# Refining a nanobody against the flagellar secretion chaperone FliS

The target is FliS from Entomospira: MIQNGGYSAYKNTKVMTASQAKLIVMLYAEVIRQINIALELMKKEDIVTQYAAINNALNKALDIVGELTASLDFEKGGDIARNLFSVYSYFTREINEANLTKKPQQLPEVLSLLMSLSEAWKAIDANKPDPSRSLNIAG

The starting binder is a 113-residue nanobody: DVQLQASGGGSVQAGGSLRLSCVASQNVSKNYLLGWYRQVPGSQRERVALILGDFTEYAGSVEGRFTISRDNAKNSIYLQMNNLKPEDSAVYYCRAIDGRGYWGQGTQVTVSS

In silico complex, binder last:
Amino acid sequence: MIQNGGYSAYKNTKVMTASQAKLIVMLYAEVIRQINIALELMKKEDIVTQYAAINNALNKALDIVGELTASLDFEKGGDIARNLFSVYSYFTREINEANLTKKPQQLPEVLSLLMSLSEAWKAIDANKPDPSRSLNIAG
Amino acid sequence: DVQLQASGGGSVQAGGSLRLSCVASQNVSKNYLLGWYRQVPGSQRERVALILGDFTEYAGSVEGRFTISRDNAKNSIYLQMNNLKPEDSAVYYCRAIDGRGYWGQGTQVTVSS
């Protein structure tokens, strides 16, 4: 997916290169940051006073995941775009669920998956001449 | 709406191999993010392998020894575990994500020294 044609999954230039992968990595980092803010707020003893701040952080995360989803190009991206859509849909659902309940729910897994995908994009971005080292081809 | 059935666990001596299988109740297409997690009593579940399309990732402790794969025709995912060590002993769970997340039931792997 991300190893060979991940950047073709997004609408934009024909010569999408390291700069687009870097942008995606930056967007992932901001989603991660906002989710961590919400998780820290959920730990506070007076959590009810934190609901507005939790809403703000998670809505920012949702906005970015929504932009990533809306930017997918299914015609050019094919299976890679569909794979990313499935994962981003999961992120959207779980972020909404955590915001509704004001509890972490599956946000730790969402963070872990975002970090894994970010590393895959970084390998495309530049000096990863051996993508099989951290991106082994299964079976 | 996806039910996952994991199997293939058992007891093996250190250095041995096991292959875990997980069968989905319906089409676990190439669009699913699939994974294997493991849990030792008293600890949180740890992801040991991930596959999404052609992308795979492994926990450092199992890299080079474990291989995740899938067979879309059989709606199955696999974890080939080679050179097993006692610290690999855990309950292993398969995971499938496509808009929603689904867990299989666990299968016990026990590696004796």
């Amino acid at each position: 997916m991300i190893q060979n044609g991940g950047y073709s999954a997004y609408k934009n230039t024909k010569v999408m290169t390291a700069s687009q992968a870097k942008l995606i990595v930056m967007l992932y980092a901001e989603v991660i940051r906002q989710i961590n803010i919400a998780l820290e707020l959920m730990k506070k003893e007076d959590i009810v006073t934190q609901y507005a701040a939790i809403n703000n952080a998670l809505n920012k995360a949702l906005d970015i995941v929504g932009e990533l989803t809306a930017s997918l190009d299914f015609e050019k991206g094919g299976d890679i775009a569909r794979n990313l859509f499935s994962v981003y849909s999961y992120f959207t659902r779980e972020i909404n669920e955590a915001n509704l309940t004001k509890k972490p729910q599956q946000l730790p897994e969402v963070l872990s998956l975002l970090m894994s995908l970010s590393e895959a994009w970084k390998a495309i971005d530049a000096n990863k001449p051996d993508p099989s080292r951290s991106l082994n081809i299964a079976g | 709406d996806v039910q996952l059935q994991a199997s293939g666990g058992g007891s093996v001596q250190a250095g041995g191999s096991l292959r875990l299988s997980c069968v989905a109740s319906q089409n676990v297409s190439k669009n699913y993010l699939l994974g294997w997690y493991r849990q030792v009593p008293g600890s949180q579940r740890e992801r040991v392998a991930l596959i999404l399309g052609d992308f795979t990732e492994y926990a450092g402790s199992v890299e080079g020894r474990f291989t995740i794969s899938r067979d879309n025709a059989k709606n199955s995912i696999y974890l080939q575990m080679n050179n097993l060590k006692p610290e690999d002993s855990a309950v292993y769970y398969c995971r499938a994500i496509d808009g929603r997340g689904y867990w299989g039931q666990g299968t016990q792997v026990t590696v004796s020294s």

The site is a helical surface of FliS, where V87, Y90 and L113 offer hydrophobic contact among polar residues such as N83, S86, R93, E109 and S116. The nanobody meets it with all three CDR loops and with framework residues Y37 and R47. Numbering runs sequentially along each chain and follows no antibody scheme. All structures and binding outcomes here are computed, not measured.

Each design is built on and compared with the best so far, called the parent sequence.

## Y32F+D98A

For binding to FliS, Y32F+D98A is predicted to be beneficial. In CDR1, Y32 has no steady partner, while F32 grazes the target's N83. In CDR3, A98 gives up the aspartate's hydrogen bond to FliS S86 and keeps only a light touch. Shedding polar groups may make the surface cheaper to bury, but neither replacement can be credited alone. Both enter the parent sequence.

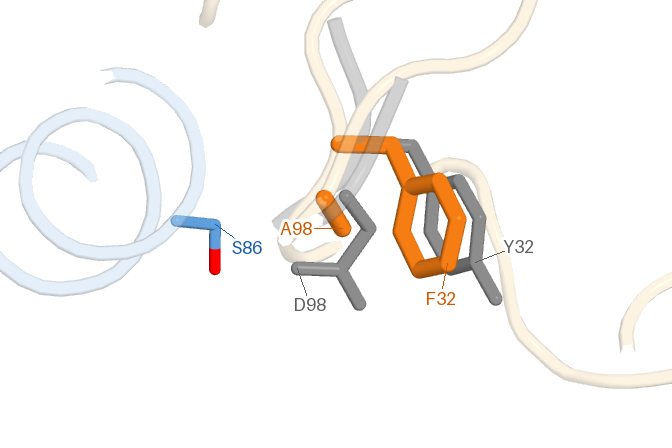
The Y32F+D98A replacements near FliS S86, with old side chains gray, new ones orange and target residues blue. In every panel, a dashed line is a polar contact in that particular model; the discussion ignores those that don't recur across predictions.

## F32Y+L52F+I97F+G99R

F32Y+L52F+I97F+G99R is a large predicted loss for binding. In the parent sequence, L52 of CDR2 rests on FliS N83 and V87, I97 lies against FliS Y90, and the G99 backbone hydrogen-bonds to FliS S86 and R93. Every replacement adds bulk, so crowding is plausible, but the design has no reliable pose in which to find the cause. It is set aside.

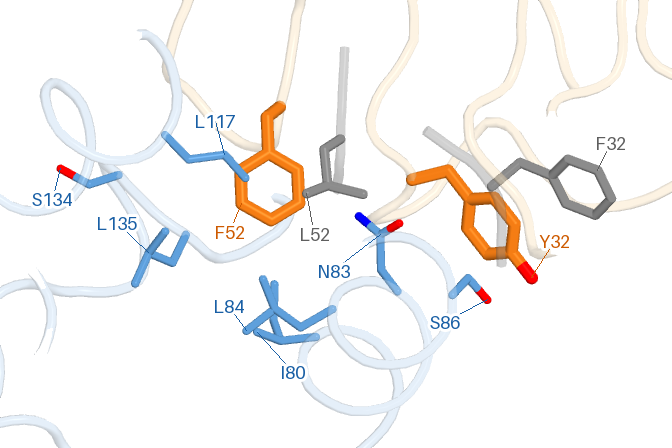
L52F and F32Y, with target residues including N83, L84, S86 and L117.

## K30R+N31I+L34P+G101A

With K30R+N31I+L34P+G101A, the prediction is much weaker binding. Beforehand, K30 lies against FliS D79, N31 brushes FliS R82, N83 and S86, and G101 of CDR3 just reaches FliS Y90. L34 has no steady target contact, though proline there could disturb the backbone supporting CDR1. The new complex is too uncertain to interpret, and the parent sequence stays.

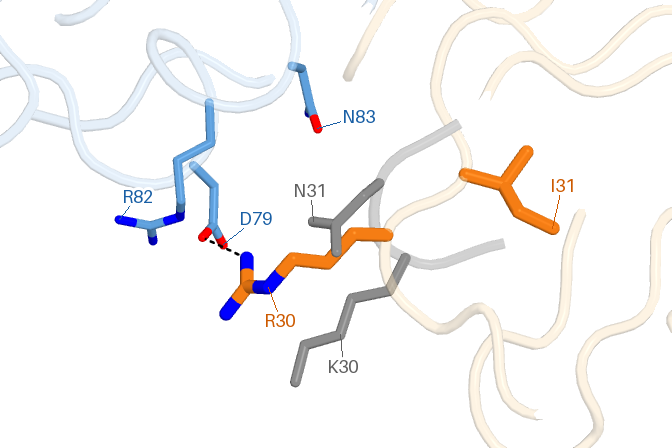
K30R and N31I beside FliS D79, R82 and N83.

## L52I+E57Q

For modelled binding, the CDR2 pair L52I+E57Q is detrimental. Residue 52 trades the target's N83 and V87 for L117, while Q57 keeps the glutamate's hydrogen bond and packing with FliS S116. Elsewhere, binder N31 settles against FliS N83 and binder L50 loses FliS L113. Either the rearranged packing or the lost charge could be responsible, and the pair is not kept.

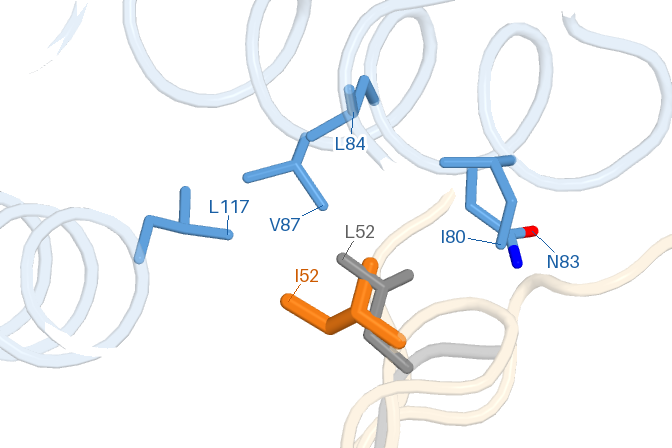
L52I among FliS I80, N83, L84, V87 and L117.

## K30I+G101A

K30I+G101A is a computed loss for binding. I30 drops the lysine's contact with the acidic FliS D79, and A101 presses on FliS Y90. Binder F32 gains packing on the target's N83 and V87, L52 moves from FliS N83 to L117, and binder F55 and E57 lose packing on FliS S116. With changes so widespread, the cost is hard to assign. The parent sequence stands.

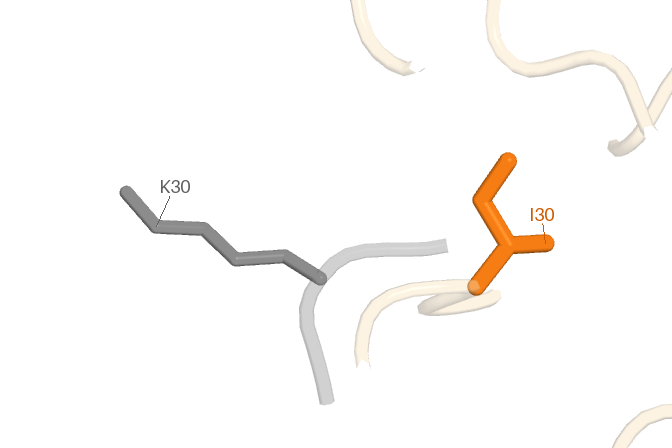
K30I, with the old binder laid onto the new pose and no target residue close enough to draw.

## G99S

For G99S, the prediction is essentially no change in binding. The backbone of this CDR3 residue keeps its hydrogen bond to FliS R93 but loses the one to the backbone of FliS S86, which suggests that the latter is dispensable. The parent sequence retains glycine.

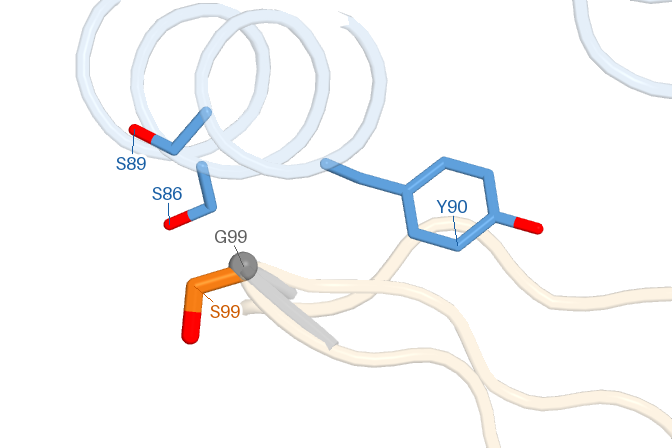
G99S beside FliS S86, S89 and Y90.

## E57Q+G101A

For binding to the target, E57Q+G101A is predicted to be strongly detrimental. Q57 engages FliS S116 much as glutamate does, and A101 sits against FliS Y90 where glycine only grazes it. These contacts do not explain so large a drop. Neither replacement is adopted.

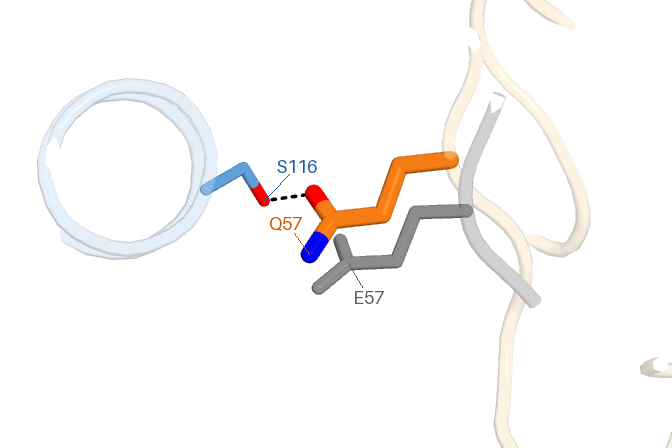
E57Q next to FliS S116.

## K30Y+D54P+I97T+G101F

K30Y+D54P+I97T+G101F is a heavy loss for modelled binding, and no trustworthy pose emerges. The replacements alter the lysine that meets FliS D79 and put proline at a CDR2 position with no steady partner. Around FliS Y90, they make residue 97 smaller and more polar and residue 101 far larger. Disturbed packing at that tyrosine is one possible cause. The design is dropped.

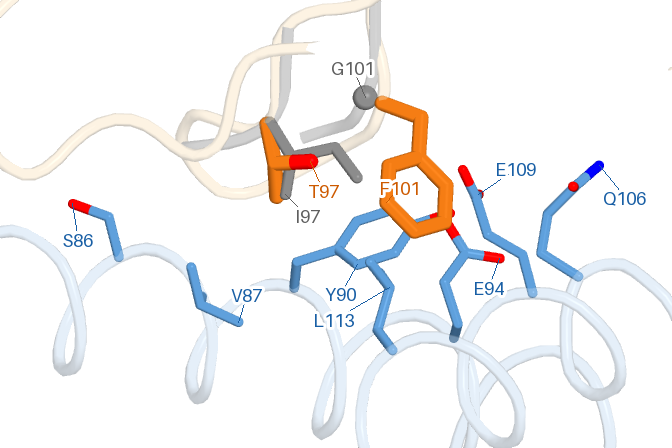
I97T and G101F laid onto the earlier design's pose, with target residues including V87, Y90, E109 and L113.

## L52F

For L52F alone, the predicted call is enhanced binding. Phenylalanine keeps the leucine's contacts with FliS N83 and V87 and also reaches FliS L84, L117 and I137. The ring appears to fill a largely hydrophobic patch that leucine only partly covers, a benefit invisible when it arrives with F32Y+I97F+G99R. F52 joins the parent sequence.

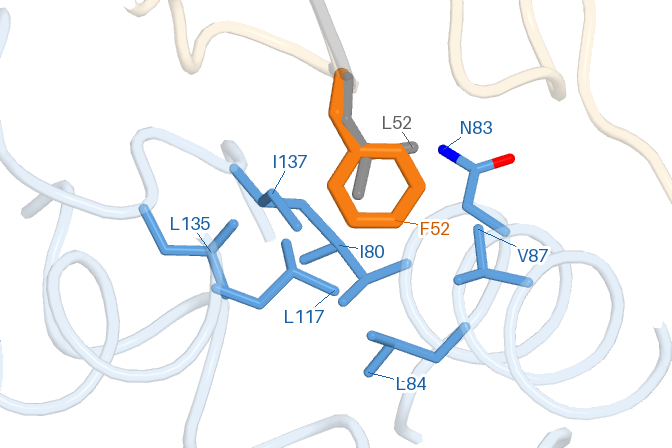
L52F among target residues including N83, L84, V87, L117 and I137.

## E57Q+G101A with F52 in place

On the new parent sequence, E57Q+G101A is again strongly detrimental to predicted binding. Q57 still holds FliS S116, and A101 again meets FliS Y90. Binder N31 gains packing on the target's D79 and N83, while F52 slips off FliS V87. The larger ring does not rescue the pair, which is discarded.

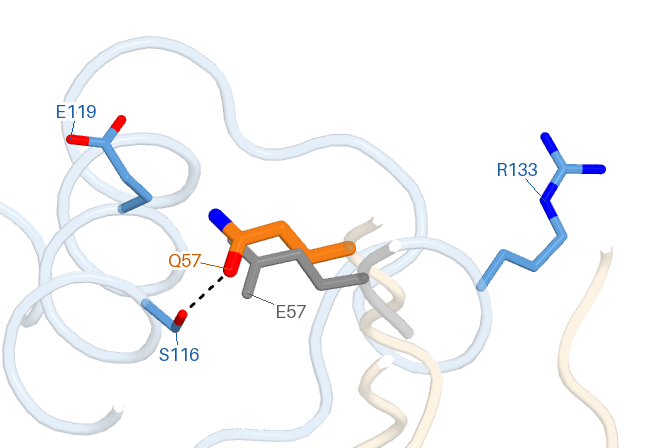
E57Q with FliS S116, E119 and R133.

## E57Q

E57Q by itself is a predicted loss for binding. The hydrogen bond and packing with FliS S116 both survive, so the contacts give no clear reason. The replacement preserves shape but removes a negative charge, which may matter electrostatically in this pose. The parent sequence is unchanged.

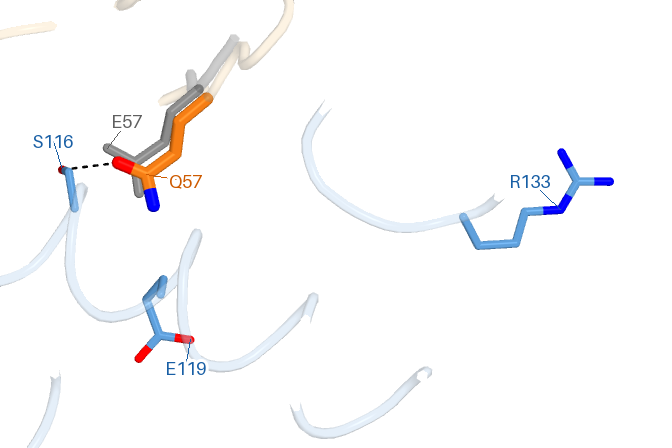
The single replacement E57Q near FliS S116, E119 and R133.

## F55Y+A98R

With F55Y+A98R, the prediction is reduced binding. F55 in CDR2 lies on FliS S116 and A120; tyrosine keeps the A120 contact but exchanges packing on S116 for a hydrogen bond to its backbone. R98 leans on FliS S86, which alanine hardly reaches. The new contacts may not repay the cost of stripping water from polar groups, though the two effects cannot be separated. Neither is kept.

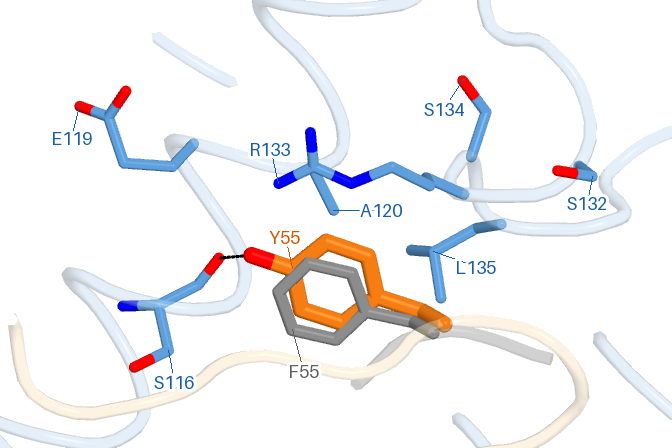
F55Y with target residues including S116, E119 and A120.

## G101A

For computed binding, G101A alone is strongly detrimental and is not adopted. The added methyl turns a glancing contact with FliS Y90 into packing, yet closer contact need not be favorable. Glycine may leave room for the tyrosine or allow a CDR3 backbone conformation that alanine resists. Either reading fits the losses in the other designs that replace G101.

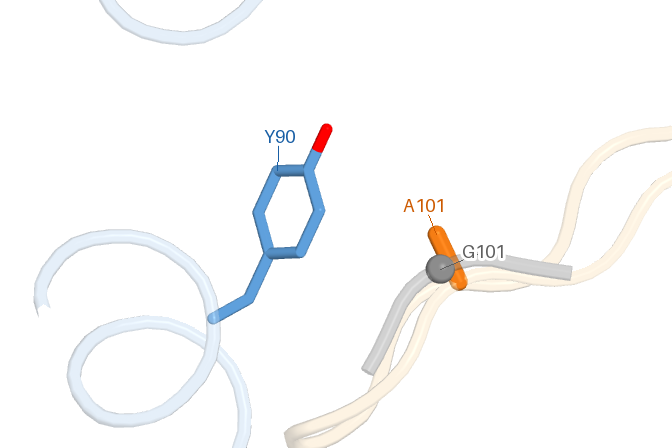
G101A beside FliS Y90.

## L34A+F52I+E57Q+G99S

L34A+F52I+E57Q+G99S is a predicted gain for binding. The pose shifts: I52 lies on FliS S116 and L117, while binder F32 takes over FliS N83, L84 and V87, previously covered by F52. Q57 keeps the hydrogen bond to FliS S116 without the packing. S99 retains the backbone bond to FliS R93 and loses those to FliS S86. A34, like the leucine, has no steady target contact.

The result is not the sum of its parts, since earlier predictions make E57Q a loss, alone or with I52, and G99S neutral. L34A might let CDR1 settle differently, but no design isolates it. All four replacements pass into the parent sequence.

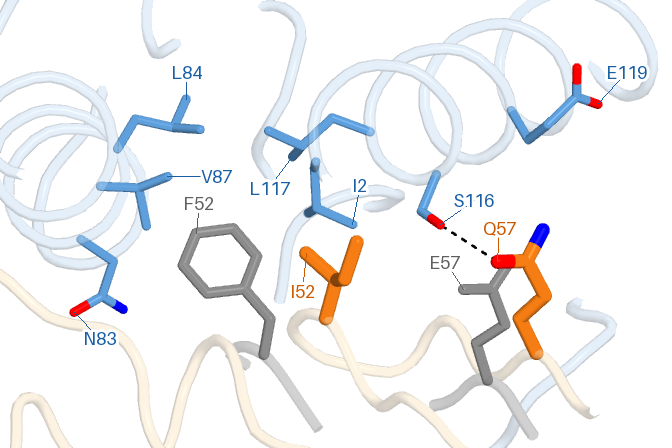
F52I and E57Q, with target residues including N83, L84, V87, S116 and L117.

## D54G+F55R+Q57E+G101A

For D54G+F55R+Q57E+G101A, the predicted call is sharply reduced binding. D54 now rests on FliS M1, whereas glycine only brushes FliS M1 and I2. F55 spans the target's E119, A120 and A123, of which arginine keeps just A120. E57 regains packing on FliS S116, and A101 again presses on FliS Y90. G101A is a likely contributor, and the thinner CDR2 contact may add to the damage. The parent sequence stays.

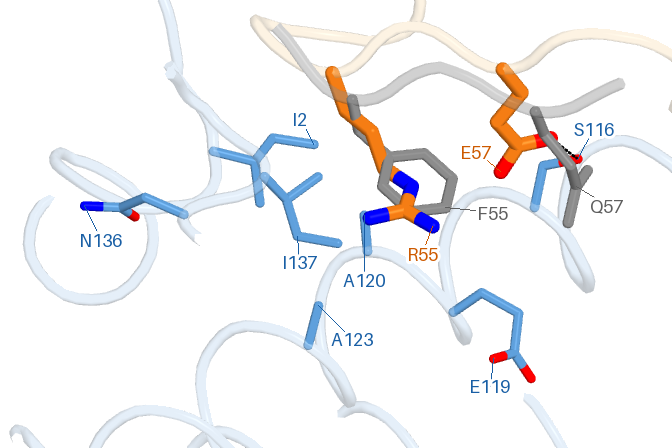
F55R and Q57E, with target residues including S116, E119, A120 and A123.

## F55P

For binding to FliS, F55P is predicted to be severely detrimental. The ring that covers the target's E119, A120 and A123 is gone, and the nanobody can no longer be placed with confidence. Proline also restricts the backbone, so lost packing and a distorted CDR2 are both plausible. F55 is retained.

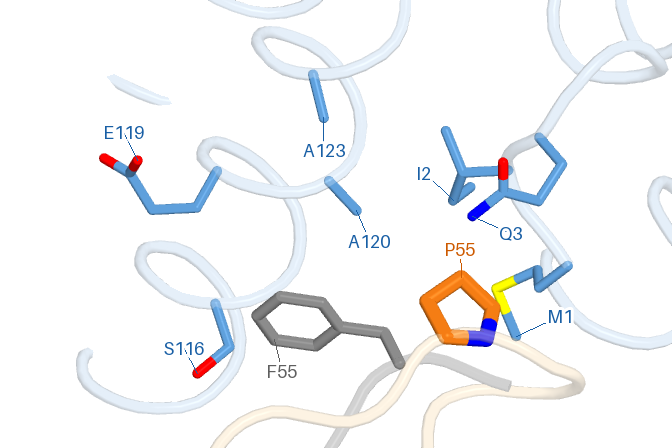
F55P with target residues including M1, I2, E119, A120 and A123.

## A98Y

A98Y is a large computed loss for binding. Alanine lightly touches FliS S86, V87 and Y90, while tyrosine packs against S86, and binder S99 gains a backbone hydrogen bond to that same serine. The added contacts do not account for the loss. Since designs with aspartate or arginine here also trail their alanine counterparts, albeit with other changes, the position may simply suit a small residue. A98 stays.

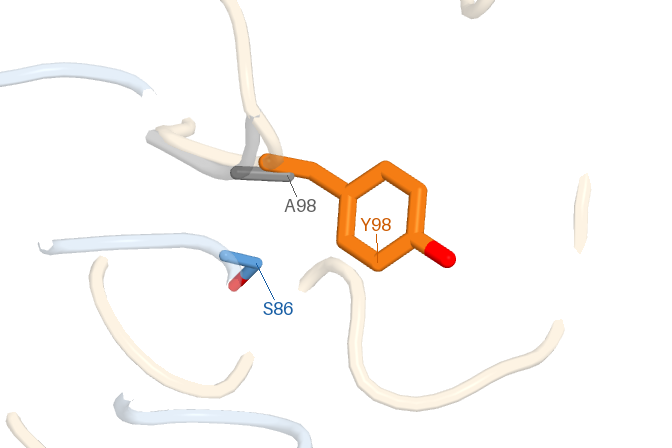
A98Y beside FliS S86.

## The resulting design

The best design overall is the starting nanobody with Y32F+L34A+L52I+E57Q+D98A+G99S: DVQLQASGGGSVQAGGSLRLSCVASQNVSKNFLAGWYRQVPGSQRERVALIIGDFTQYAGSVEGRFTISRDNAKNSIYLQMNNLKPEDSAVYYCRAIASRGYWGQGTQVTVSS

It is predicted to bind far better than the start, and its interface is modelled with confidence.

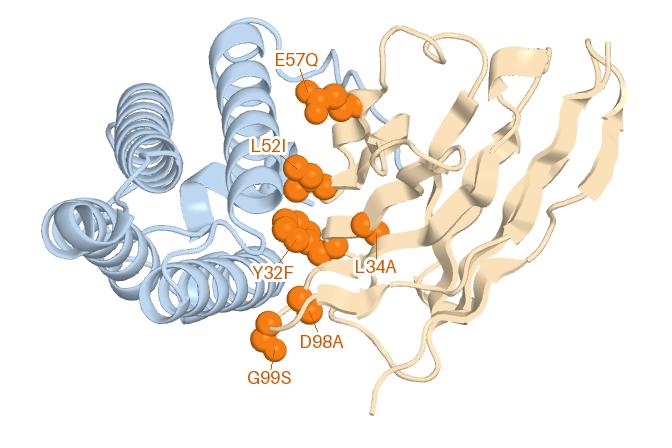
The whole final complex, with FliS pale blue, the nanobody pale orange and side chains that differ from the start as orange spheres.

## What FliS wants from a binder

The predictions favor hydrophobic cover across the target's helices. Binder F32 lies on FliS I2, N83, L84 and V87, while binder L33, L50 and I97 gather around FliS L113, with I97 also on FliS Y90. An aromatic ring over the target's N83, L84 and V87 accompanies gains whether it comes from position 52 or 32, and isoleucine at 52 is favored only within the combination that shifts the pose. At binder position 55, phenylalanine is preferred against FliS E119, A120 and A123.

Polar contacts surround this core. Binder Y37 and R95 engage FliS E109, R95 also hydrogen-bonds to FliS Y90, and R47 bonds to FliS S112 and S116. These appear in both the starting and final models, though no replacement tests them. Position 57 supplies another hydrogen bond to FliS S116, with glutamate preferred before the shift and glutamine accommodated after it. Glycine or serine at 99 keeps a backbone bond to FliS R93.

The predictions also favor keeping CDR3 compact, with alanine at 98 and glycine at 101. They argue against bulk at either position, against proline at 55, and against assuming that an extra contact means better binding.